Side-chain changes in a minibinder designed against PcrA helicase

The starting design is a 91-residue helical minibinder that rests its third and fourth helices against a surface formed mostly by the target's strands. The target sequence comes from the ATP-dependent DNA helicase PcrA of Bacillota. Every structure and binding outcome described here is a computational prediction, not a measurement.

Target sequence: MTTGFSGTVARPTHPKTAVSAAAKPAAGKPMLQLSAGDQVNHKTFGDGMVISVTPMGGDALIEVAFEQVGTKKLMLKTAGVHMTKK

Starting design: STAGIDRVYRIVDRKIRRKGFPPFPRLYRLFREVRRLLQQLPQNAEIRRYERILLEMAEDADTPADIEHITGLLAVFHRALRRMVRRYRAQ

Computed backbone of the complex, before any changes:
């Protein structure tokens, strides 16, 4: 991200999403959107692939096959703080 | 019956203590609240499903991050149990 003095001149740059206008979600804090087959990284568990997503009471149970630790069941809201879609 | 949730509790608590994990006050509060609500309900398939998943996660847990995910599912279970109790009492 290239910005000299974005903090003082308030020029948002590339780092939030693709610079395209289509990347802006409608509401403040976007939730991580995952589907089976998506590749992810978790700060604790490393790289993995989403096996399933099951909506559950305003959250979701996700099953992720991690390269280093095997398959884990995670809660999406809990994982979203520490996990990114690749 | 509270036998399922009590088994999950024992596994998780033992791992936290044995592995020296940091404190999880919300987890323990949720265990108490979930247990209290379960005492007010007959067993049903939805309860058994939550308890089965919690047990699997508890048995697999190895890191503090795993405990945080168990806490997340307990929070979902707690909300579901509150709805079940309201419906049960309205009958």
């Amino acid at each position: 991200m290239t910005t000299g003095f974005s903090g003082t001149v308030a020029r948002p740059t590339h780092p939030k999403t693709a610079v395209s206008a289509a990347a802006k979600p409608a509401a403040g804090k976007p939730m991580l959107q995952l589907s089976a087959g998506d590749q992810v990284n978790h700060k604790t568990f490393g790289d993995g692939m989403v096996i399933s997503v099951t909506p559950m009471g305003g959250d979701a149970l996700i099953e992720v096959a991690f390269e280093q630790v095997g398959t884990k069941k995670l809660m999406l809201k809990t994982a979203g703080v520490h996990m990114t879609k690749k | 019956s509270t036998a399922g949730i009590d088994r999950v509790y024992r596994i998780v608590d033992r791992k936290i203590r044995r592995k020296g994990f940091p404190p999880f006050p919300r987890l323990y509060r949720l265990f108490r609240e979930v247990r209290r609500l379960l005492q007010q309900l007959p067993q049903n398939a939805e309860i058994r499903r939550y308890e089965r998943i919690l047990l699997e996660m508890a048995e697999d847990a190895d890191t503090p991050a795993d405990i945080e995910h168990i806490t997340g599912l307990l929070a979902v279970f707690h909300r579901a149990l509150r709805r079940m109790v309201r419906r049960y009492r309205a009958q």

Residues belong to the binder unless labelled as the target's. On helix 3, Y50, I53 and M57 lie against target M56, L61 and K73, respectively, while E56 forms a salt bridge with target K73 and D60 with target K72. On helix 4, A65 touches target T44 and F45, and D66 meets target F45 and pairs with target K72. H69 nestles against target L74, T78 and A79 and hydrogen-bonds to the backbone of target M75. Further along, L73 covers target M75, V76 contacts target M56 and D59, and R79 hydrogen-bonds to the backbone of target G57.

1. A65->H leaves the design about as likely to bind, by the model. The larger histidine exchanges alanine's contacts with target T44 and F45 for one with target H82, and D66 also loses touch with target F45. The gain and losses may offset each other, and the starting design stays.

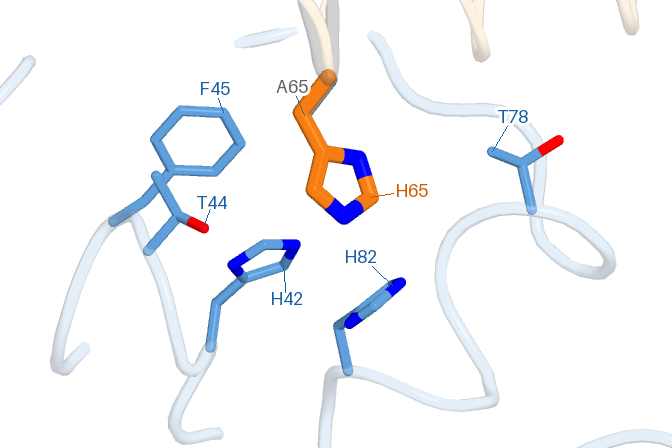
A65->H near target T44, F45 and H82, with the old binder laid onto the new pose (old side chain gray, new one orange, target residues blue). Only one of the repeated predictions is pictured each time, with dashes for its possible hydrogen bonds; the description keeps to bonds found in a majority of the models.

2. M57->Y + L73->V makes binding far less likely, by the model, and no reliable pose emerges. A bulky ring replaces the flexible methionine against target K73, and a shorter, branched side chain replaces the leucine on target M75. Either could spoil the fit.

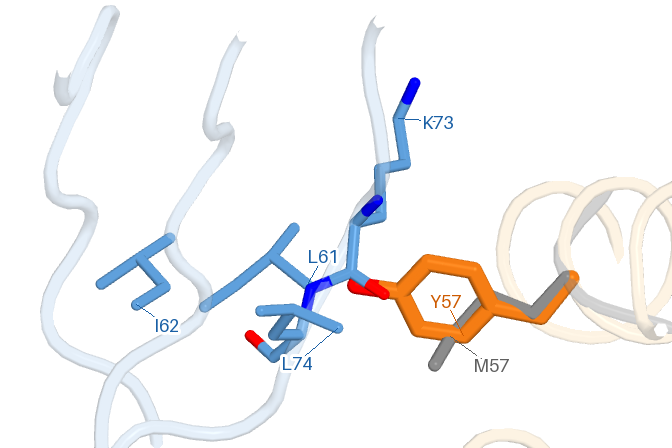
M57->Y near target L61, K73 and L74, with the mutant laid onto the earlier pose.

3. R49->E + T71->I is more likely to bind, by the model. R49, on helix 3, only grazes target T54 and M56, and neither E49 nor either residue at position 71, on helix 4, holds a lasting contact. The binder moves somewhat, but the contacts do not explain the gain or show which change is responsible. This becomes the best design so far, and both changes are carried forward.

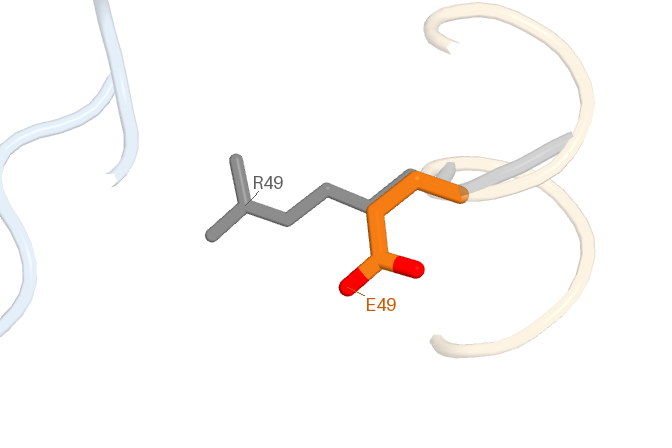
R49->E, with the old binder laid onto the new pose and no target residue close enough to draw.

4. With E46->S + Y50->P, the model finds binding much less likely than for the best design so far. Position 46 stays clear of the target, but proline gives up tyrosine's contact with target M56, and the displaced binder loses the bridge from D60 to target K72. Proline lacks a backbone amide hydrogen and may distort helix 3, making it the likelier cause.

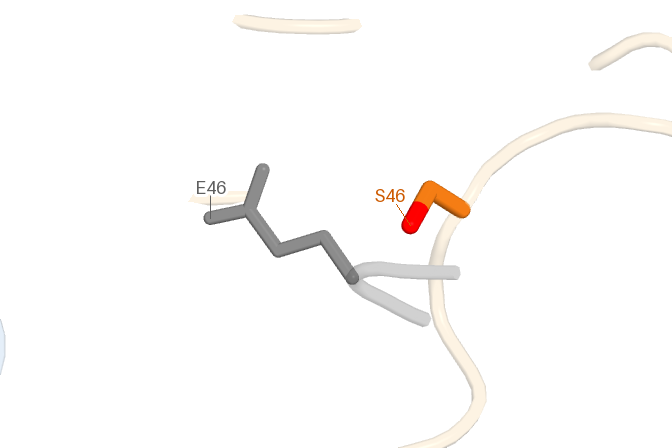
E46->S, with the old binder laid onto the new pose and no target residue close enough to draw.

5. E46->D makes no appreciable difference to the modelled likelihood of binding, despite some movement of the binder. Neither acidic side chain engages the target consistently, which probably explains why shortening it matters little. The change is not kept.

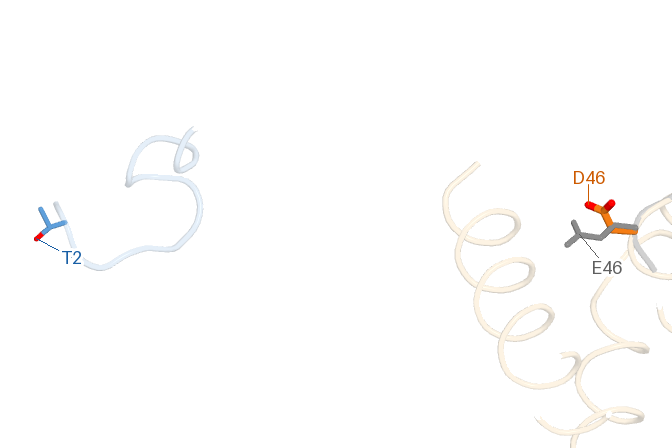
E46->D, shown with target T2.

6. L73->K is far less likely to bind, by the model. The contact with target M75 disappears and the binder adopts a different pose. Leucine offers that methionine a nonpolar partner, whereas lysine's charge would be costly to bury there.

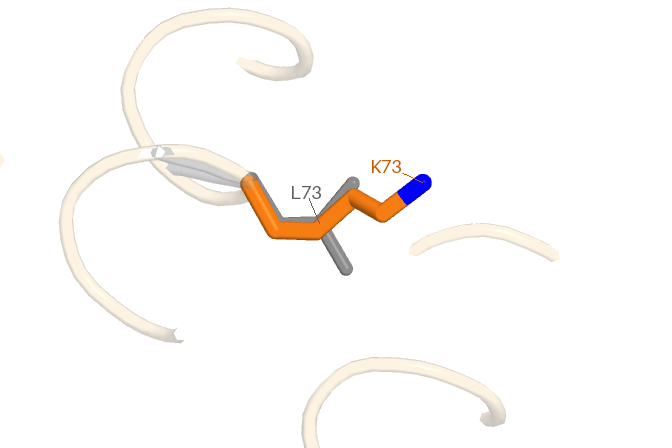
L73->K, with the old binder laid onto the new pose and no target residue close enough to draw.

7. For E68->Y + R79->Q, predicted binding is about as likely as before. Tyrosine, like glutamate, only brushes target T78, while glutamine drops the hydrogen bond to target G57 in a readjusted pose. That bond appears dispensable, unless the tyrosine compensates. Neither change is kept.

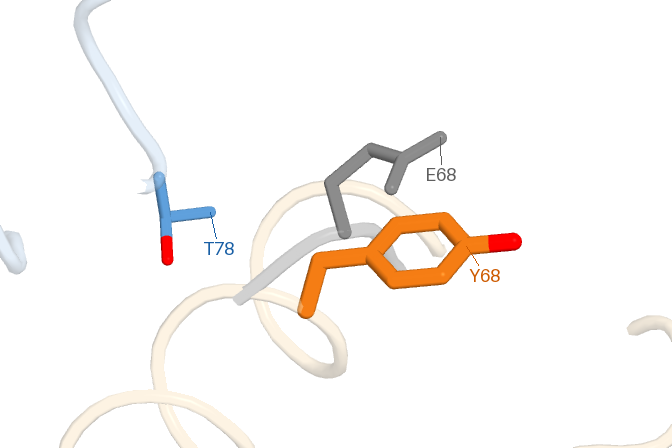
E68->Y beside target T78.

8. D66->E leaves the chance of binding essentially unchanged, by the model. Glutamate retains the contact with target F45 and the bridge to target K72, and also lies against that lysine, but A65 slips off target F45 as the binder resettles. Either acid seems to serve, and D66 stays.

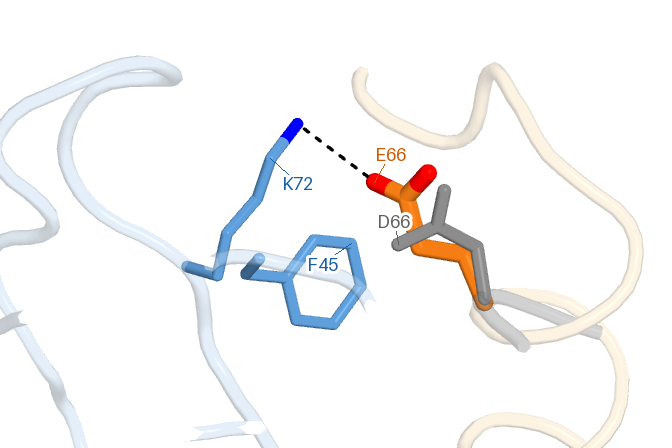
D66->E with target F45 and K72.

9. The model makes E68->N + V76->I much less likely to bind. N68 still skims target T78, and I76 keeps valine's partners, target M56 and D59. However, the binder moves, and D60 trades its salt bridge with target K72 for a backbone hydrogen bond. Isoleucine's extra bulk may push the helices out of place, although asparagine, a poor helix former, could also contribute.

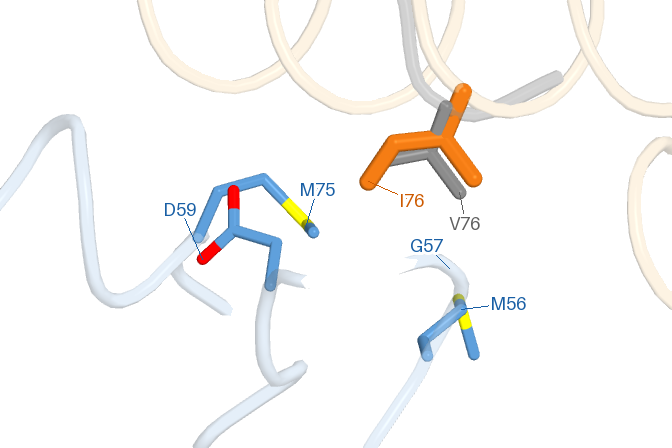
V76->I among target M56, G57, D59 and M75.

10. H69->M + L73->Q sharply lowers the modelled likelihood of binding, leaving no dependable pose. Methionine cannot reproduce histidine's hydrogen bond to the backbone of target M75, and glutamine puts a polar group where leucine covers that same residue. The two effects cannot be separated.

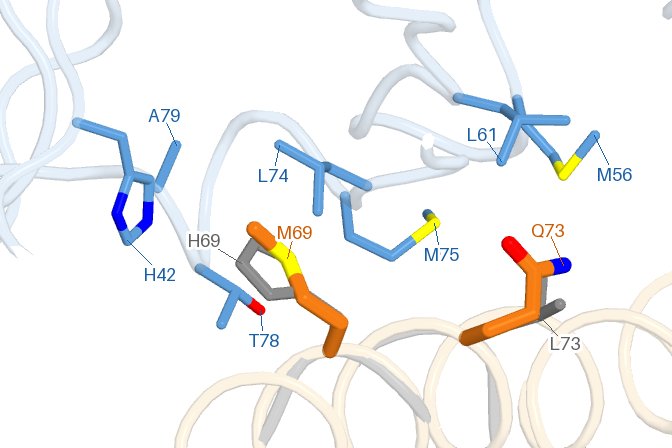
H69->M + L73->Q near target L74, M75, T78 and A79, with the mutant laid onto the earlier pose.

11. E68->Q + R79->F is also far less likely to bind, by the model. The binder sits differently, without the light touch on target T78 or the hydrogen bond to target G57. Since mutant 7 tolerates changes at both positions, the particular side chains presumably matter, with phenylalanine the more drastic substitution.

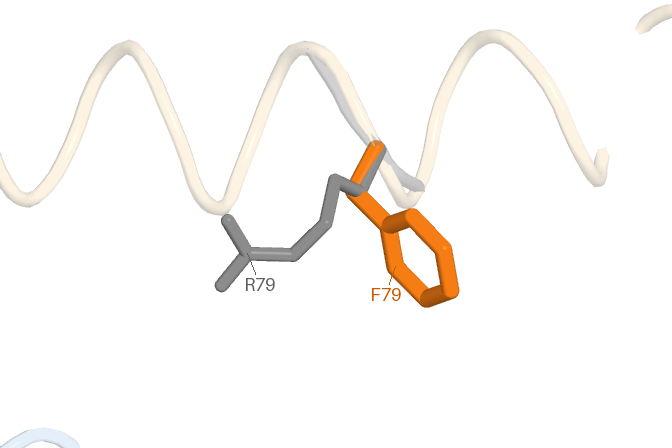
R79->F, with the old binder laid onto the new pose and no target residue close enough to draw.

12. M57->L + L73->E makes binding much less likely in the model, which cannot place the binder with confidence. Leucine remains nonpolar opposite target K73, but glutamate brings a charge to target M75. This resembles mutant 6, though the change at position 57 may share the blame.

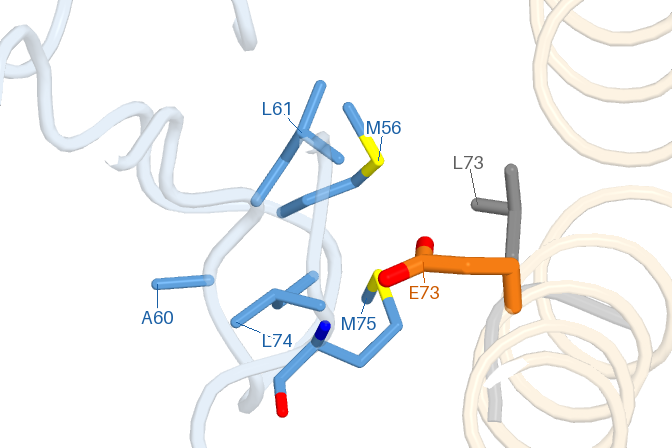
L73->E near target M56, L61 and M75, with the mutant laid onto the earlier pose.

13. After D60->P + D66->Q, binding is far less likely, by the model, and the pose is uncertain. Both acids that pair with target K72 are gone, and proline may also disturb helix 3. Lost charge pairing is a plausible cause, but neither change is tested alone.

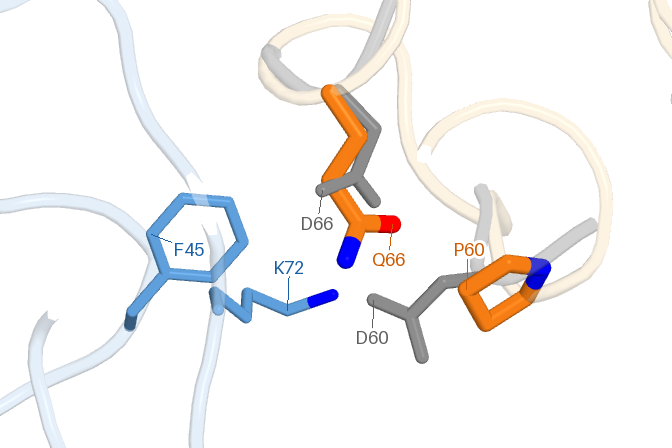
D60->P + D66->Q near target F45 and K72, with the mutant laid onto the earlier pose.

14. R79->H is about as likely to bind as the best design so far, by the model. Histidine does not hold the hydrogen bond to target G57, and the binder moves somewhat. As mutant 7 suggests, the bond seems to contribute little. R79 is retained.

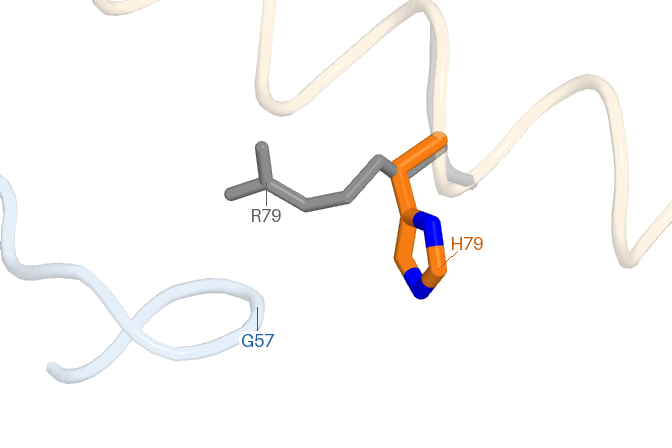
R79->H with target G57.

15. R79->F on its own makes predicted binding far less likely, with no trustworthy pose, and so could account for mutant 11. Losing the bond to target G57 is an insufficient explanation, because glutamine and histidine lose it too. This position may need a polar side chain beside the target's loop.

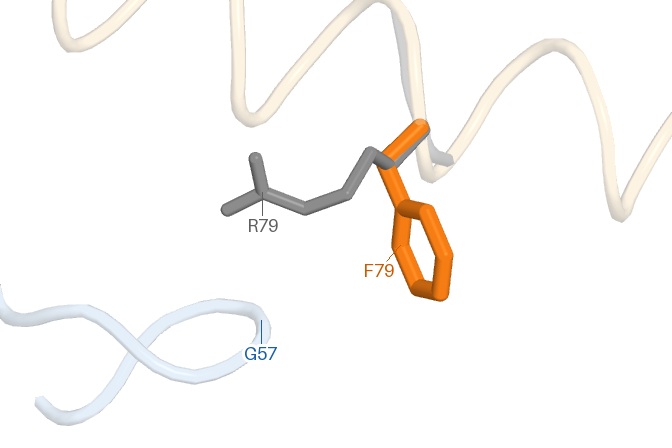
R79->F near target G57, with the mutant laid onto the earlier pose.

16. By the model, I53->V is less likely to bind. Valine still reaches target L61, but from an altered pose. With one carbon fewer, it probably fills this nonpolar patch less completely, so isoleucine stays.

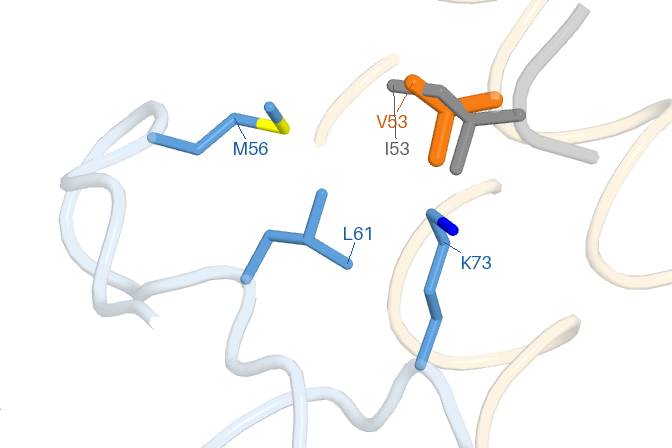
I53->V among target M56, L61 and K73.

17. E68->L barely alters the modelled chance of binding and is not kept. The binder adjusts its position, yet leucine, like glutamate, makes only glancing contact with target T78. This position seems too peripheral for a nonpolar side chain to add much.

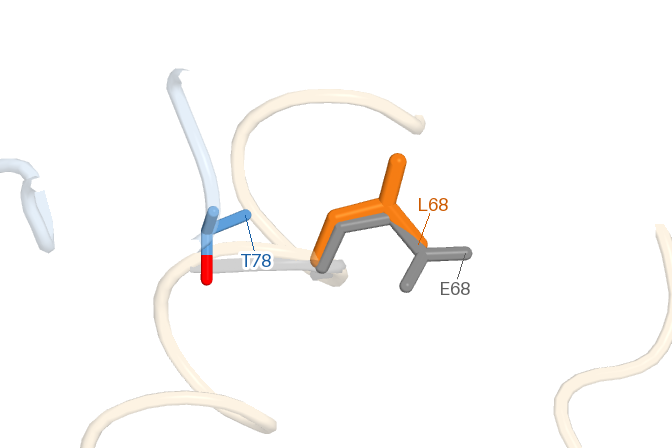
E68->L beside target T78.

18. H69->N yields a design that is more likely to bind, by the model, and the change is kept. Asparagine preserves the hydrogen bond to the backbone of target M75 and the contacts with target L74 and T78, while giving up target A79. The binder repositions, and the smaller amide may let helix 4 sit more comfortably while still satisfying the target's backbone.

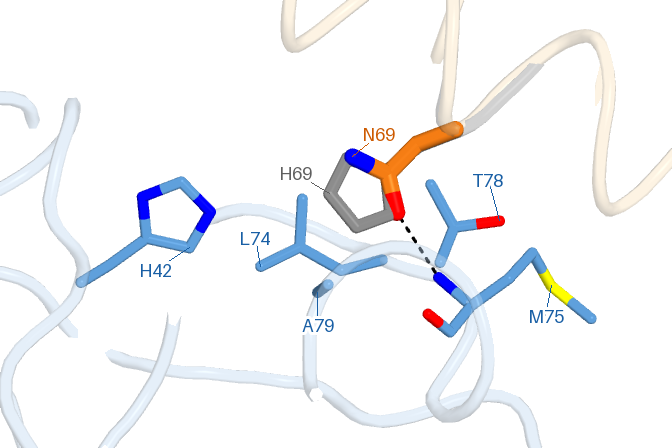
H69->N among target H42, L74, M75, T78 and A79.

The best design overall is mutant 18, which carries R49->E + H69->N + T71->I. By the model, it is far more likely to bind than the starting design, and its interface is predicted with confidence. Most original contacts persist. In addition, T63, in a loop, touches target T44 and E56 lies against target K73, while V76 no longer reaches target D59.

Final design: STAGIDRVYRIVDRKIRRKGFPPFPRLYRLFREVRRLLQQLPQNAEIREYERILLEMAEDADTPADIENIIGLLAVFHRALRRMVRRYRAQ

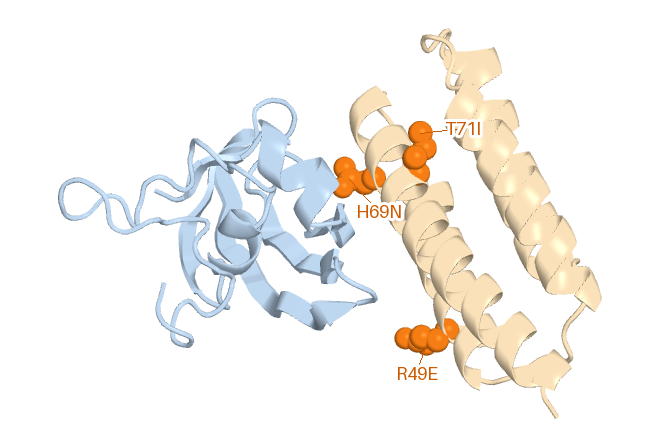
The whole final complex, with the target pale blue, the binder pale orange and side chains that differ from the start as orange spheres.

For this target, the predictions favor closely fitted nonpolar side chains flanked by acids. L73 covers target M75, and every mutant that replaces it fares much worse, although only lysine is tested alone. Isoleucine is preferred to valine at position 53, against target L61. Y50, M57 and V76 are best retained, on the weaker evidence of paired changes. Target K72 and K73 are met by acids at positions 56, 60 and 66, the last accepting aspartate or glutamate. At position 69, the predictions favor a compact polar side chain that hydrogen-bonds to the backbone of target M75, with asparagine ahead of histidine. E49 and I71 are favored as a pair, for reasons the contacts do not reveal, and positions 46, 65 and 68 allow some variation. The predictions argue against charge at position 73, phenylalanine in place of a polar residue at position 79 and, less certainly, proline in helix 3.